Side-chain swaps in a nanobody against a Sphingobacterium phosphohistidine phosphatase

The nanobody covered two neighboring patches on its target, a phosphohistidine phosphatase from Sphingobacterium. One was a helical face offering lysine, histidine, leucine and tyrosine side chains. The other was a loop-rich stretch near the C-terminus, mixing hydrophobic groups with exposed backbone. All structures and outcomes described here were computed rather than measured.

Target sequence: MDNSKKLYIIRHAKAETIPGINDFDRALTSDGIQQAKQVAAKLSAKLTLDENSMVISSPANRALQTTRIFLDVMGSSSFDIQIEETIYECTYKHMLSIINAIPDHVNHVLLFGHNPTLTDLVEYLTRKAAYLRTSSCAEIRLDGGFTFHMLSGNCADLVQIID

Starting nanobody: EVQLVESGGGLVQPGGSLRLSCAASGRTFNTNVMGWYRQAPGKGRELVAGISVAVGTTGYADSVKGRFTISRDNAKNTLYLQMNSLRPEDTAVYYCAFQVLLPGSPIPDFEEYWGQGTLVTVSS

Structure prediction before any mutation:
Amino acid sequence: MDNSKKLYIIRHAKAETIPGINDFDRALTSDGIQQAKQVAAKLSAKLTLDENSMVISSPANRALQTTRIFLDVMGSSSFDIQIEETIYECTYKHMLSIINAIPDHVNHVLLFGHNPTLTDLVEYLTRKAAYLRTSSCAEIRLDGGFTFHMLSGNCADLVQIID
Amino acid sequence: EVQLVESGGGLVQPGGSLRLSCAASGRTFNTNVMGWYRQAPGKGRELVAGISVAVGTTGYADSVKGRFTISRDNAKNTLYLQMNSLRPEDTAVYYCAFQVLLPGSPIPDFEEYWGQGTLVTVSS
Repeated sequence: MDNSKKLYIIRHAKAETIPGINDFDRALTSDGIQQAKQVAAKLSAKLTLDENSMVISSPANRALQTTRIFLDVMGSSSFDIQIEETIYECTYKHMLSIINAIPDHVNHVLLFGHNPTLTDLVEYLTRKAAYLRTSSCAEIRLDGGFTFHMLSGNCADLVQIID
Repeated sequence: EVQLVESGGGLVQPGGSLRLSCAASGRTFNTNVMGWYRQAPGKGRELVAGISVAVGTTGYADSVKGRFTISRDNAKNTLYLQMNSLRPEDTAVYYCAFQVLLPGSPIPDFEEYWGQGTLVTVSS
């Protein structure tokens, strides 16, 4: 059995660009909503959230909308979302510090955010250059002996991109 | 800056033991994570063992769990890797790495420092 911890790094789905709307408030397009549903369905086929799971999201509207769509499709609409205000404008190093604070009992983490930060984080952790398109999910596996507290450069496997 | 120097590599027979050392100098006092990595011929570099300083925990890759022990001596500013029951597949260049937090803004930043590597060969 694979008891390895997994990190699912998810870029928000396609968002509209309307003059006069703050970037923070941009909503998903109808295409973005369908994108998110399709990727979430694929993830739902292999992952069920439980008490040893965490869901972390940027506060930006497009990220929270994407997170809620994923949770709804996964049958987990009431699952708690940890909103990390700093993800909206952060580097991959700051995202790493958020990940390093995840408690040891947590086995599966969904992390919703923005490019280029998410693409940079995947490359840092896995040494795989994997560009994340909107709504894409990078499935990252830690070796079974490692925790999120010690996650650092080139220490995890990129299992696949779900898109 | 921070400098890391590995030592203790060499040729050893299967089933043997080696102890690697990583002597650190410079501003290491804000180190968040310390680790031993290895790179076998034709393969990528992989994390073998790590210490989270803030939490005080250690972790090991499945391939070495029960055989390798990571430890540190704060007084000597040295990281160790005790390698027991060595196998031919443990043959690699071993590197130590320190992730050192930078002071400043409320958003953390860090620098990564690497040693030059020390070769471990496990062969009959």

Residues are numbered sequentially along each chain, without an antibody numbering scheme. In the starting model, the binder's framework and CDR2 lay against the target's C-terminal stretch, from D143 to C155, while CDR3 reached target K93, H94, L96, S97 and Y124. Each variant was compared with the parent sequence, meaning the best design up to that point.

1. Q99H/I107Y scored above the starting design and became the parent sequence. In CDR3, Q99 had only grazed the target, whereas H99 hydrogen-bonded to target Y124 and rested against S152. Binder I107 had leaned on target H94; the longer, polar tyrosine hydrogen-bonded to E84, contacted S97 and I98, and made a backbone hydrogen bond with H94. The salt bridge from binder D109 to target K93 was lost. Either swap, or both, could have supplied the gain.

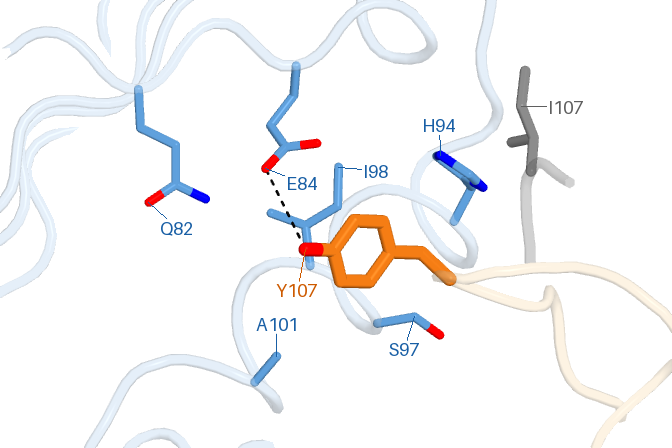
I107Y near target E84, H94, S97 and I98, with the old binder laid onto the new pose (old side chain gray, new one orange, target residues blue). Throughout, dashed lines are the polar contacts of just the one model drawn; the description keeps to bonds found in a majority of the models.

2. Y107L scored below the parent sequence. Leucine sat against target T86 and H94 but gave up the tyrosine's hydrogen bonds and its reach to E84, S97 and I98. A purely aliphatic side chain seemed less suited to this partly polar patch.

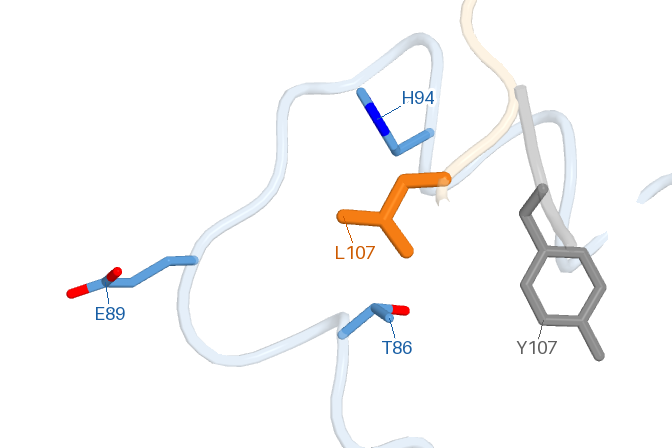
Y107L beside target T86, E89 and H94, with the old binder overlaid on the new pose.

3. V33I/H99Q came out about level with the parent sequence and was not kept. In CDR1, isoleucine touched target M150 as valine had, while restoring binder Q99 removed the hydrogen bond to target Y124. This hinted that Y107 mattered more in the first variant, although V33I could have masked a loss.

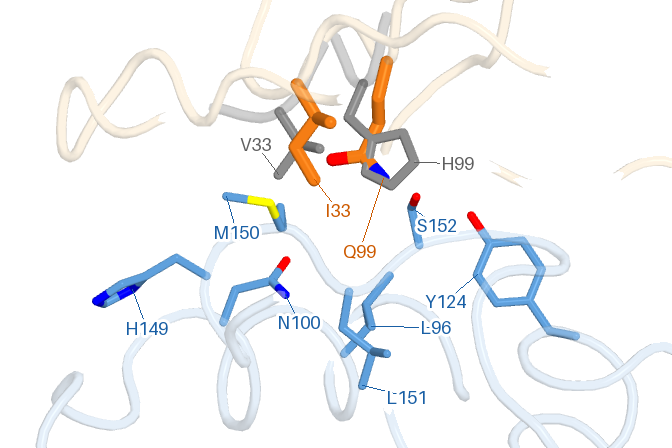
V33I and H99Q among target L96, Y124, M150 and S152.

4. With H99Y/F110W, the design fell far below the parent sequence. Binder F110 had nestled against target K93 and L96, and binder H99 against target Y124 and S152. The larger rings may have crowded these sites, but the complex could not be modelled reliably, so neither swap could be singled out.

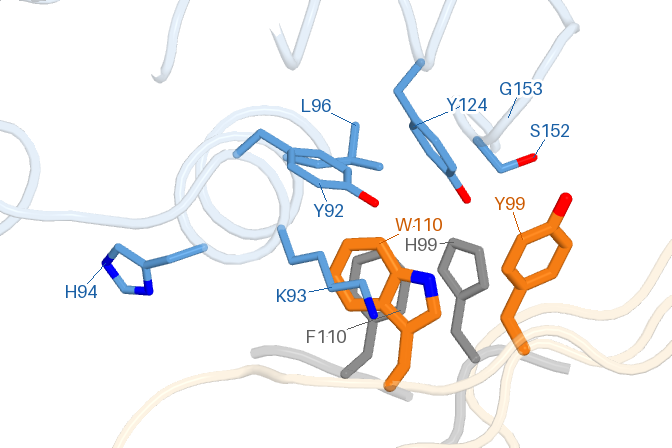
H99Y and F110W with target K93, L96, Y124 and S152.

5. F110V/E112Q scored far below the parent sequence. Valine removed the ring that had met target K93 and L96, and glutamine removed the charge from a CDR3 side chain that had hydrogen-bonded to target Y124. Either loss could have mattered, and no dependable binding arrangement emerged to distinguish them.

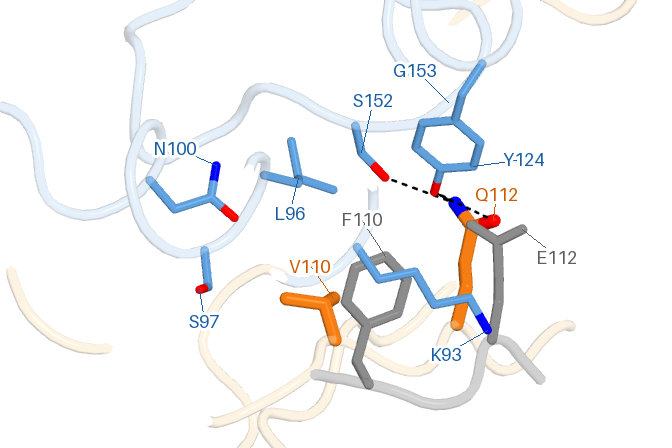
F110V and E112Q with target K93, L96 and Y124.

6. E112D scored above the parent sequence and was carried forward. Aspartate, one methylene shorter, preserved the charge, the hydrogen bond to target Y124 and the packing against it. Nearby, binder D109 regained its salt bridge with target K93, and binder F110 added contacts with target Y92 and Y124, although hydrogen bonds to target S152 and H94 were lost. The shorter acid plausibly let CDR3 settle more snugly on the helices.

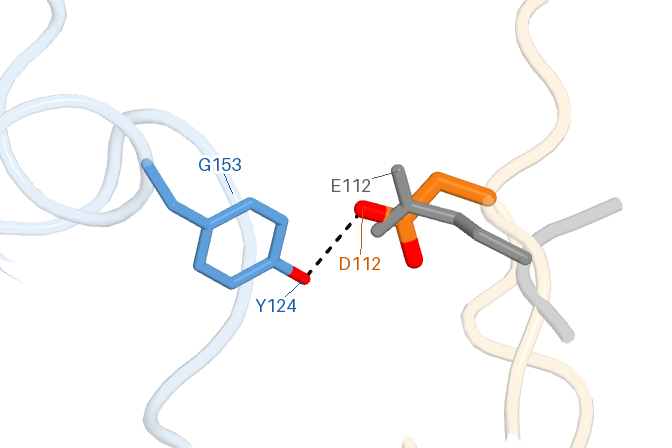
E112D beside target Y124 and G153.

7. D109E landed far below the new parent sequence. The longer acid hydrogen-bonded to target T91 and still touched K93, but the salt bridge passed to binder E111. Binder F110 lost its backbone hydrogen bond to target K93 and its contact with Y92, and binder H99 lost its bond to target Y124. Side-chain length apparently mattered even with the charge unchanged.

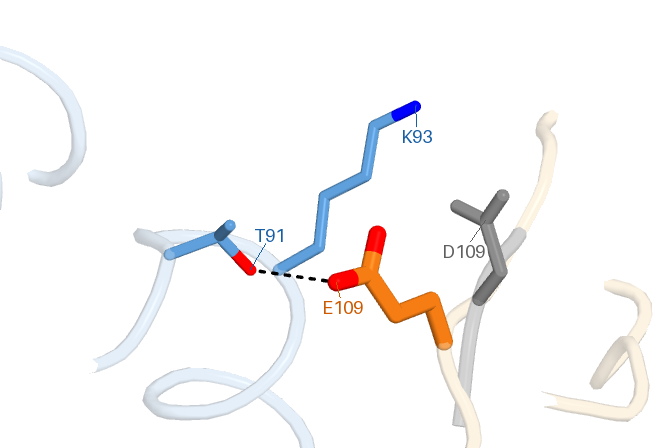
D109E beside target T91 and K93.

8. The CDR2 swap S52Y scored far below the parent sequence. Serine had by now only skimmed target H149 and M150, and tyrosine pressed against both. However, binder V55 left target H149, binder H99 lost its bond to target Y124, and binder F110 left target Y92. The added bulk may have bought local contact by shifting the rest of the interface.

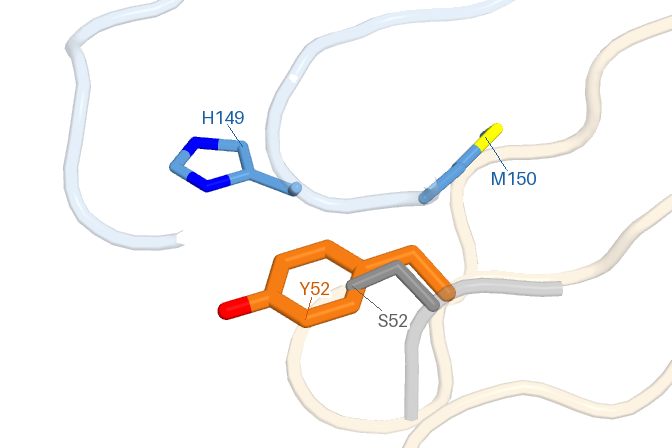
S52Y beside target H149 and M150.

9. S52N/Y107T came in far below the parent sequence. Asparagine gained a hydrogen bond to the backbone of target H149. Binder Y107, which in this parent lay on target T86 and H94, gave way to a threonine that reached only H94, and binder F110 lost target Y92. Removing the ring was a plausible cost, but the swaps were not tested separately.

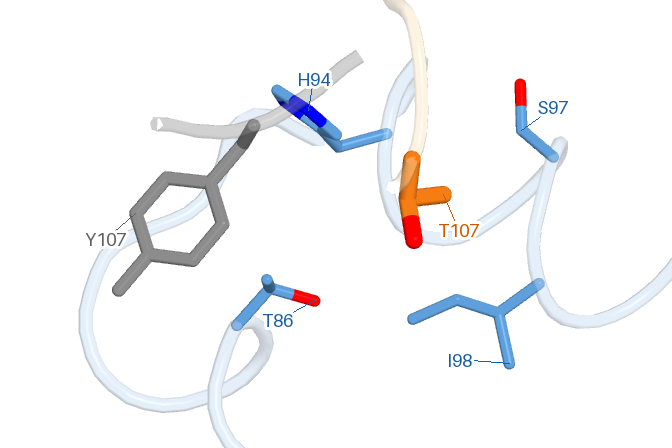
Y107T near target T86, H94, S97 and I98, with the old binder overlaid on the new pose.

10. G50R/P108Y put the design far below the parent sequence. Binder G50, in CDR2, had sat at the edge of target F146 and M150, while binder P108 lay on target H94. Arginine may have lacked room, or losing proline may have loosened CDR3; without a trustworthy model of the complex, both remained guesses.

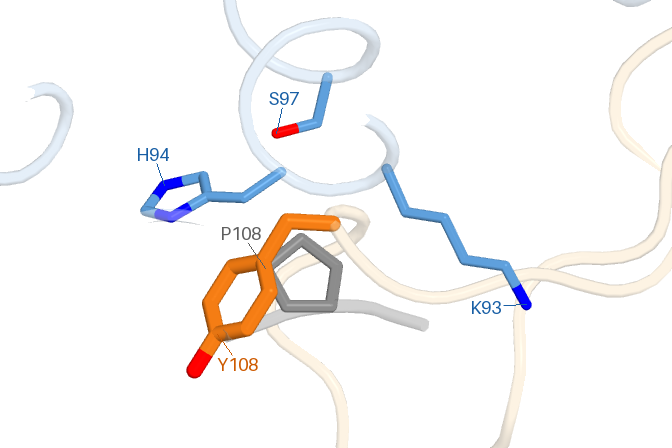
P108Y with target K93, H94 and S97.

11. S52K/Y107W scored below the parent sequence. Tryptophan spread across target T86, E89, C90, T91 and H94, while lysine hardly reached target H149. Binder T57 and D62 gained contacts, but binder V33 and V55 lost theirs with target M150 and H149, and the bond from binder H99 to target Y124 disappeared. A broader footprint at one position did not ensure a better design.

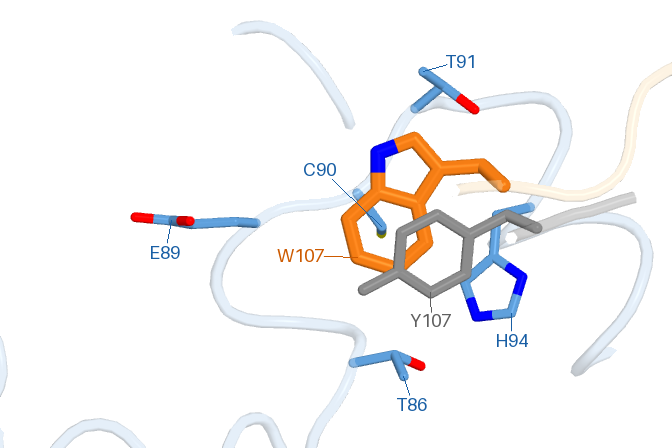
Y107W against target T86, E89, C90, T91 and H94.

12. D112K dropped the design far below the parent sequence. Aspartate could accept a hydrogen bond from the hydroxyl of target Y124, a role the longer, positively charged lysine could not fill. That was a likely cause, though the variant could not be placed on the target with confidence.

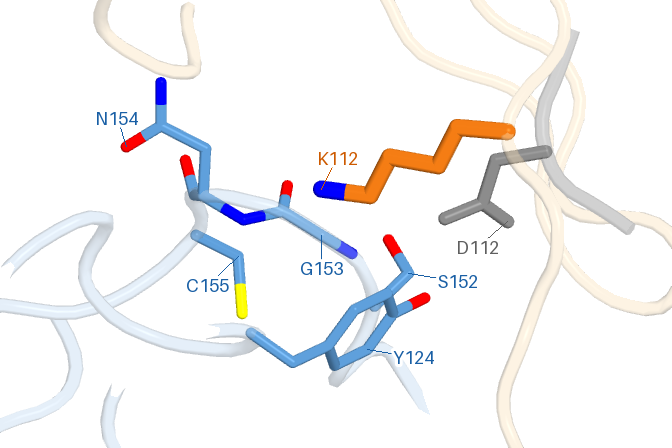
D112K laid onto the earlier design's pose, near target Y124, S152, G153 and N154.

13. N32S/G59D scored far below the parent sequence. Binder N32, in CDR1, had lightly touched target N100, and binder G59, in CDR2, had brushed target G145, F146 and M150. The variant gave no reliable complex, and those faint earlier contacts did not explain so large a loss.

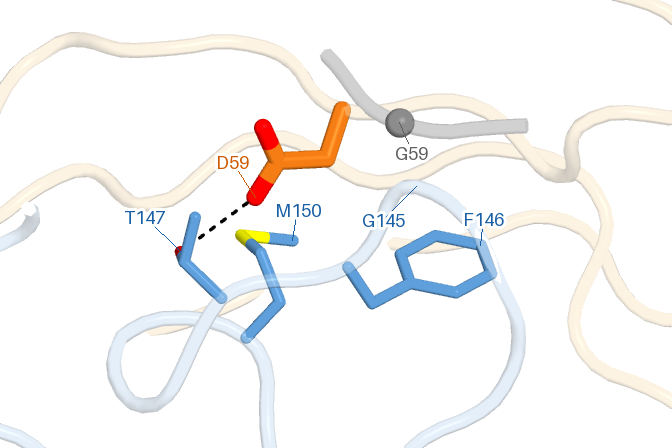
G59D with target G145, F146, T147 and M150.

14. V55P roughly tied with the parent sequence, which stayed in place. Proline rested on target H149 just as valine had, suggesting that either compact, nonpolar side chain could serve at this CDR2 position.

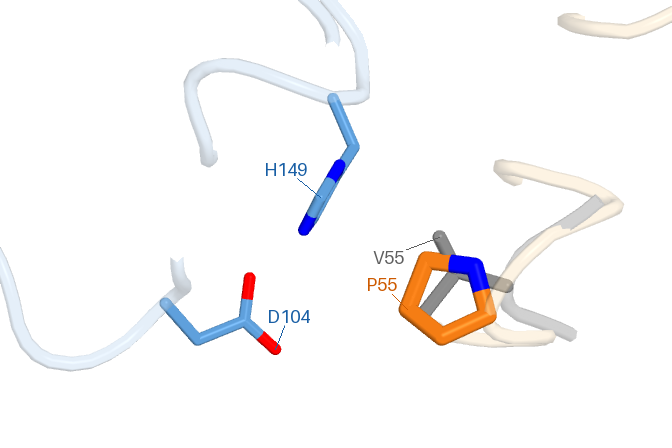
V55P near target D104 and H149.

15. G59K scored far below the parent sequence. No convincing bound structure was obtained. Since variants carrying either charge here had fared badly, the likeliest reading was that the space beside target G145, F146 and M150 suited neither bulk nor charge, or that the binder's backbone needed glycine.

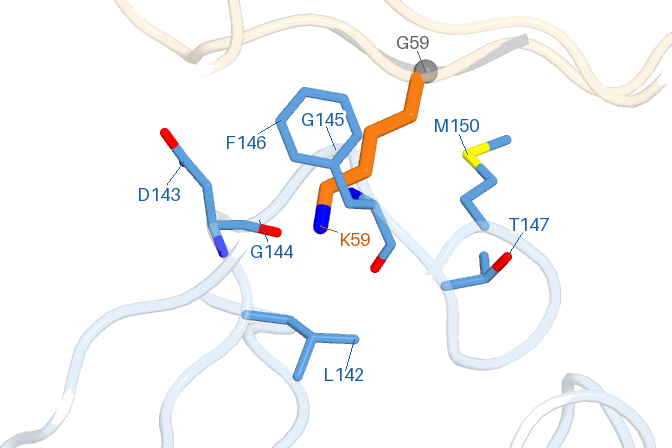
G59K laid onto the earlier design's pose, near target D143, G145, F146 and M150.

16. F110Y finished far below the parent sequence. Tyrosine kept its hold on target K93 and L96, touched S97 and hydrogen-bonded to N100, but no longer lay against Y92 or Y124. Binder N32 and Y37 gained hydrogen bonds, while binder H99 lost its own. The hydroxyl seemingly drew the ring from its aromatic neighbors, at a cost the new bonds did not repay.

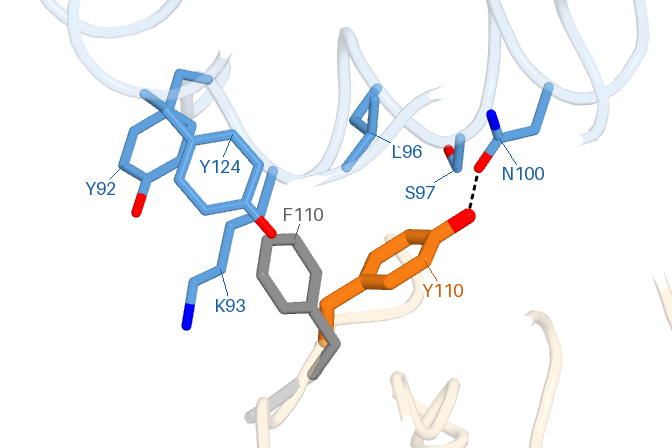
F110Y among target Y92, K93, L96, S97, N100 and Y124.

The best design overall was variant 6, carrying Q99H/I107Y/E112D. It scored far above the starting nanobody, and its interface was predicted with confidence.

Final nanobody: EVQLVESGGGLVQPGGSLRLSCAASGRTFNTNVMGWYRQAPGKGRELVAGISVAVGTTGYADSVKGRFTISRDNAKNTLYLQMNSLRPEDTAVYYCAFHVLLPGSPYPDFEDYWGQGTLVTVSS

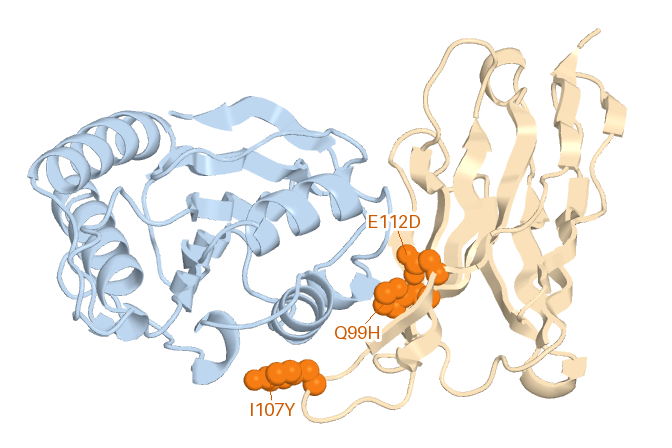
The final complex, with the target pale blue, the binder pale orange and the side chains from Q99H/I107Y/E112D as orange spheres.

For this target, the predictions favor a CDR3 fitted closely to the helical face. They prefer phenylalanine at binder position 110, among target Y92, K93, L96 and Y124, flanked by short acids: D109 for target K93 and D112 for target Y124. Aspartate outscored glutamate at both positions. Tyrosine is the preferred residue at binder position 107, beside target T86 and H94, while the case for binder H99 is less certain.

On the C-terminal stretch, the modelled interface rests on binder L47 and A61 against target F146, and on hydrogen bonds from binder Y37 and R45, none of which was varied. The predictions favor keeping CDR2 compact, with serine at 52, glycine at 59 and valine or proline at 55. They argue against bulk at 52, lysine at 59 or 112, and a hydroxyl on the ring at 110, and more generally against adding a local contact that disturbs the fit of CDR3.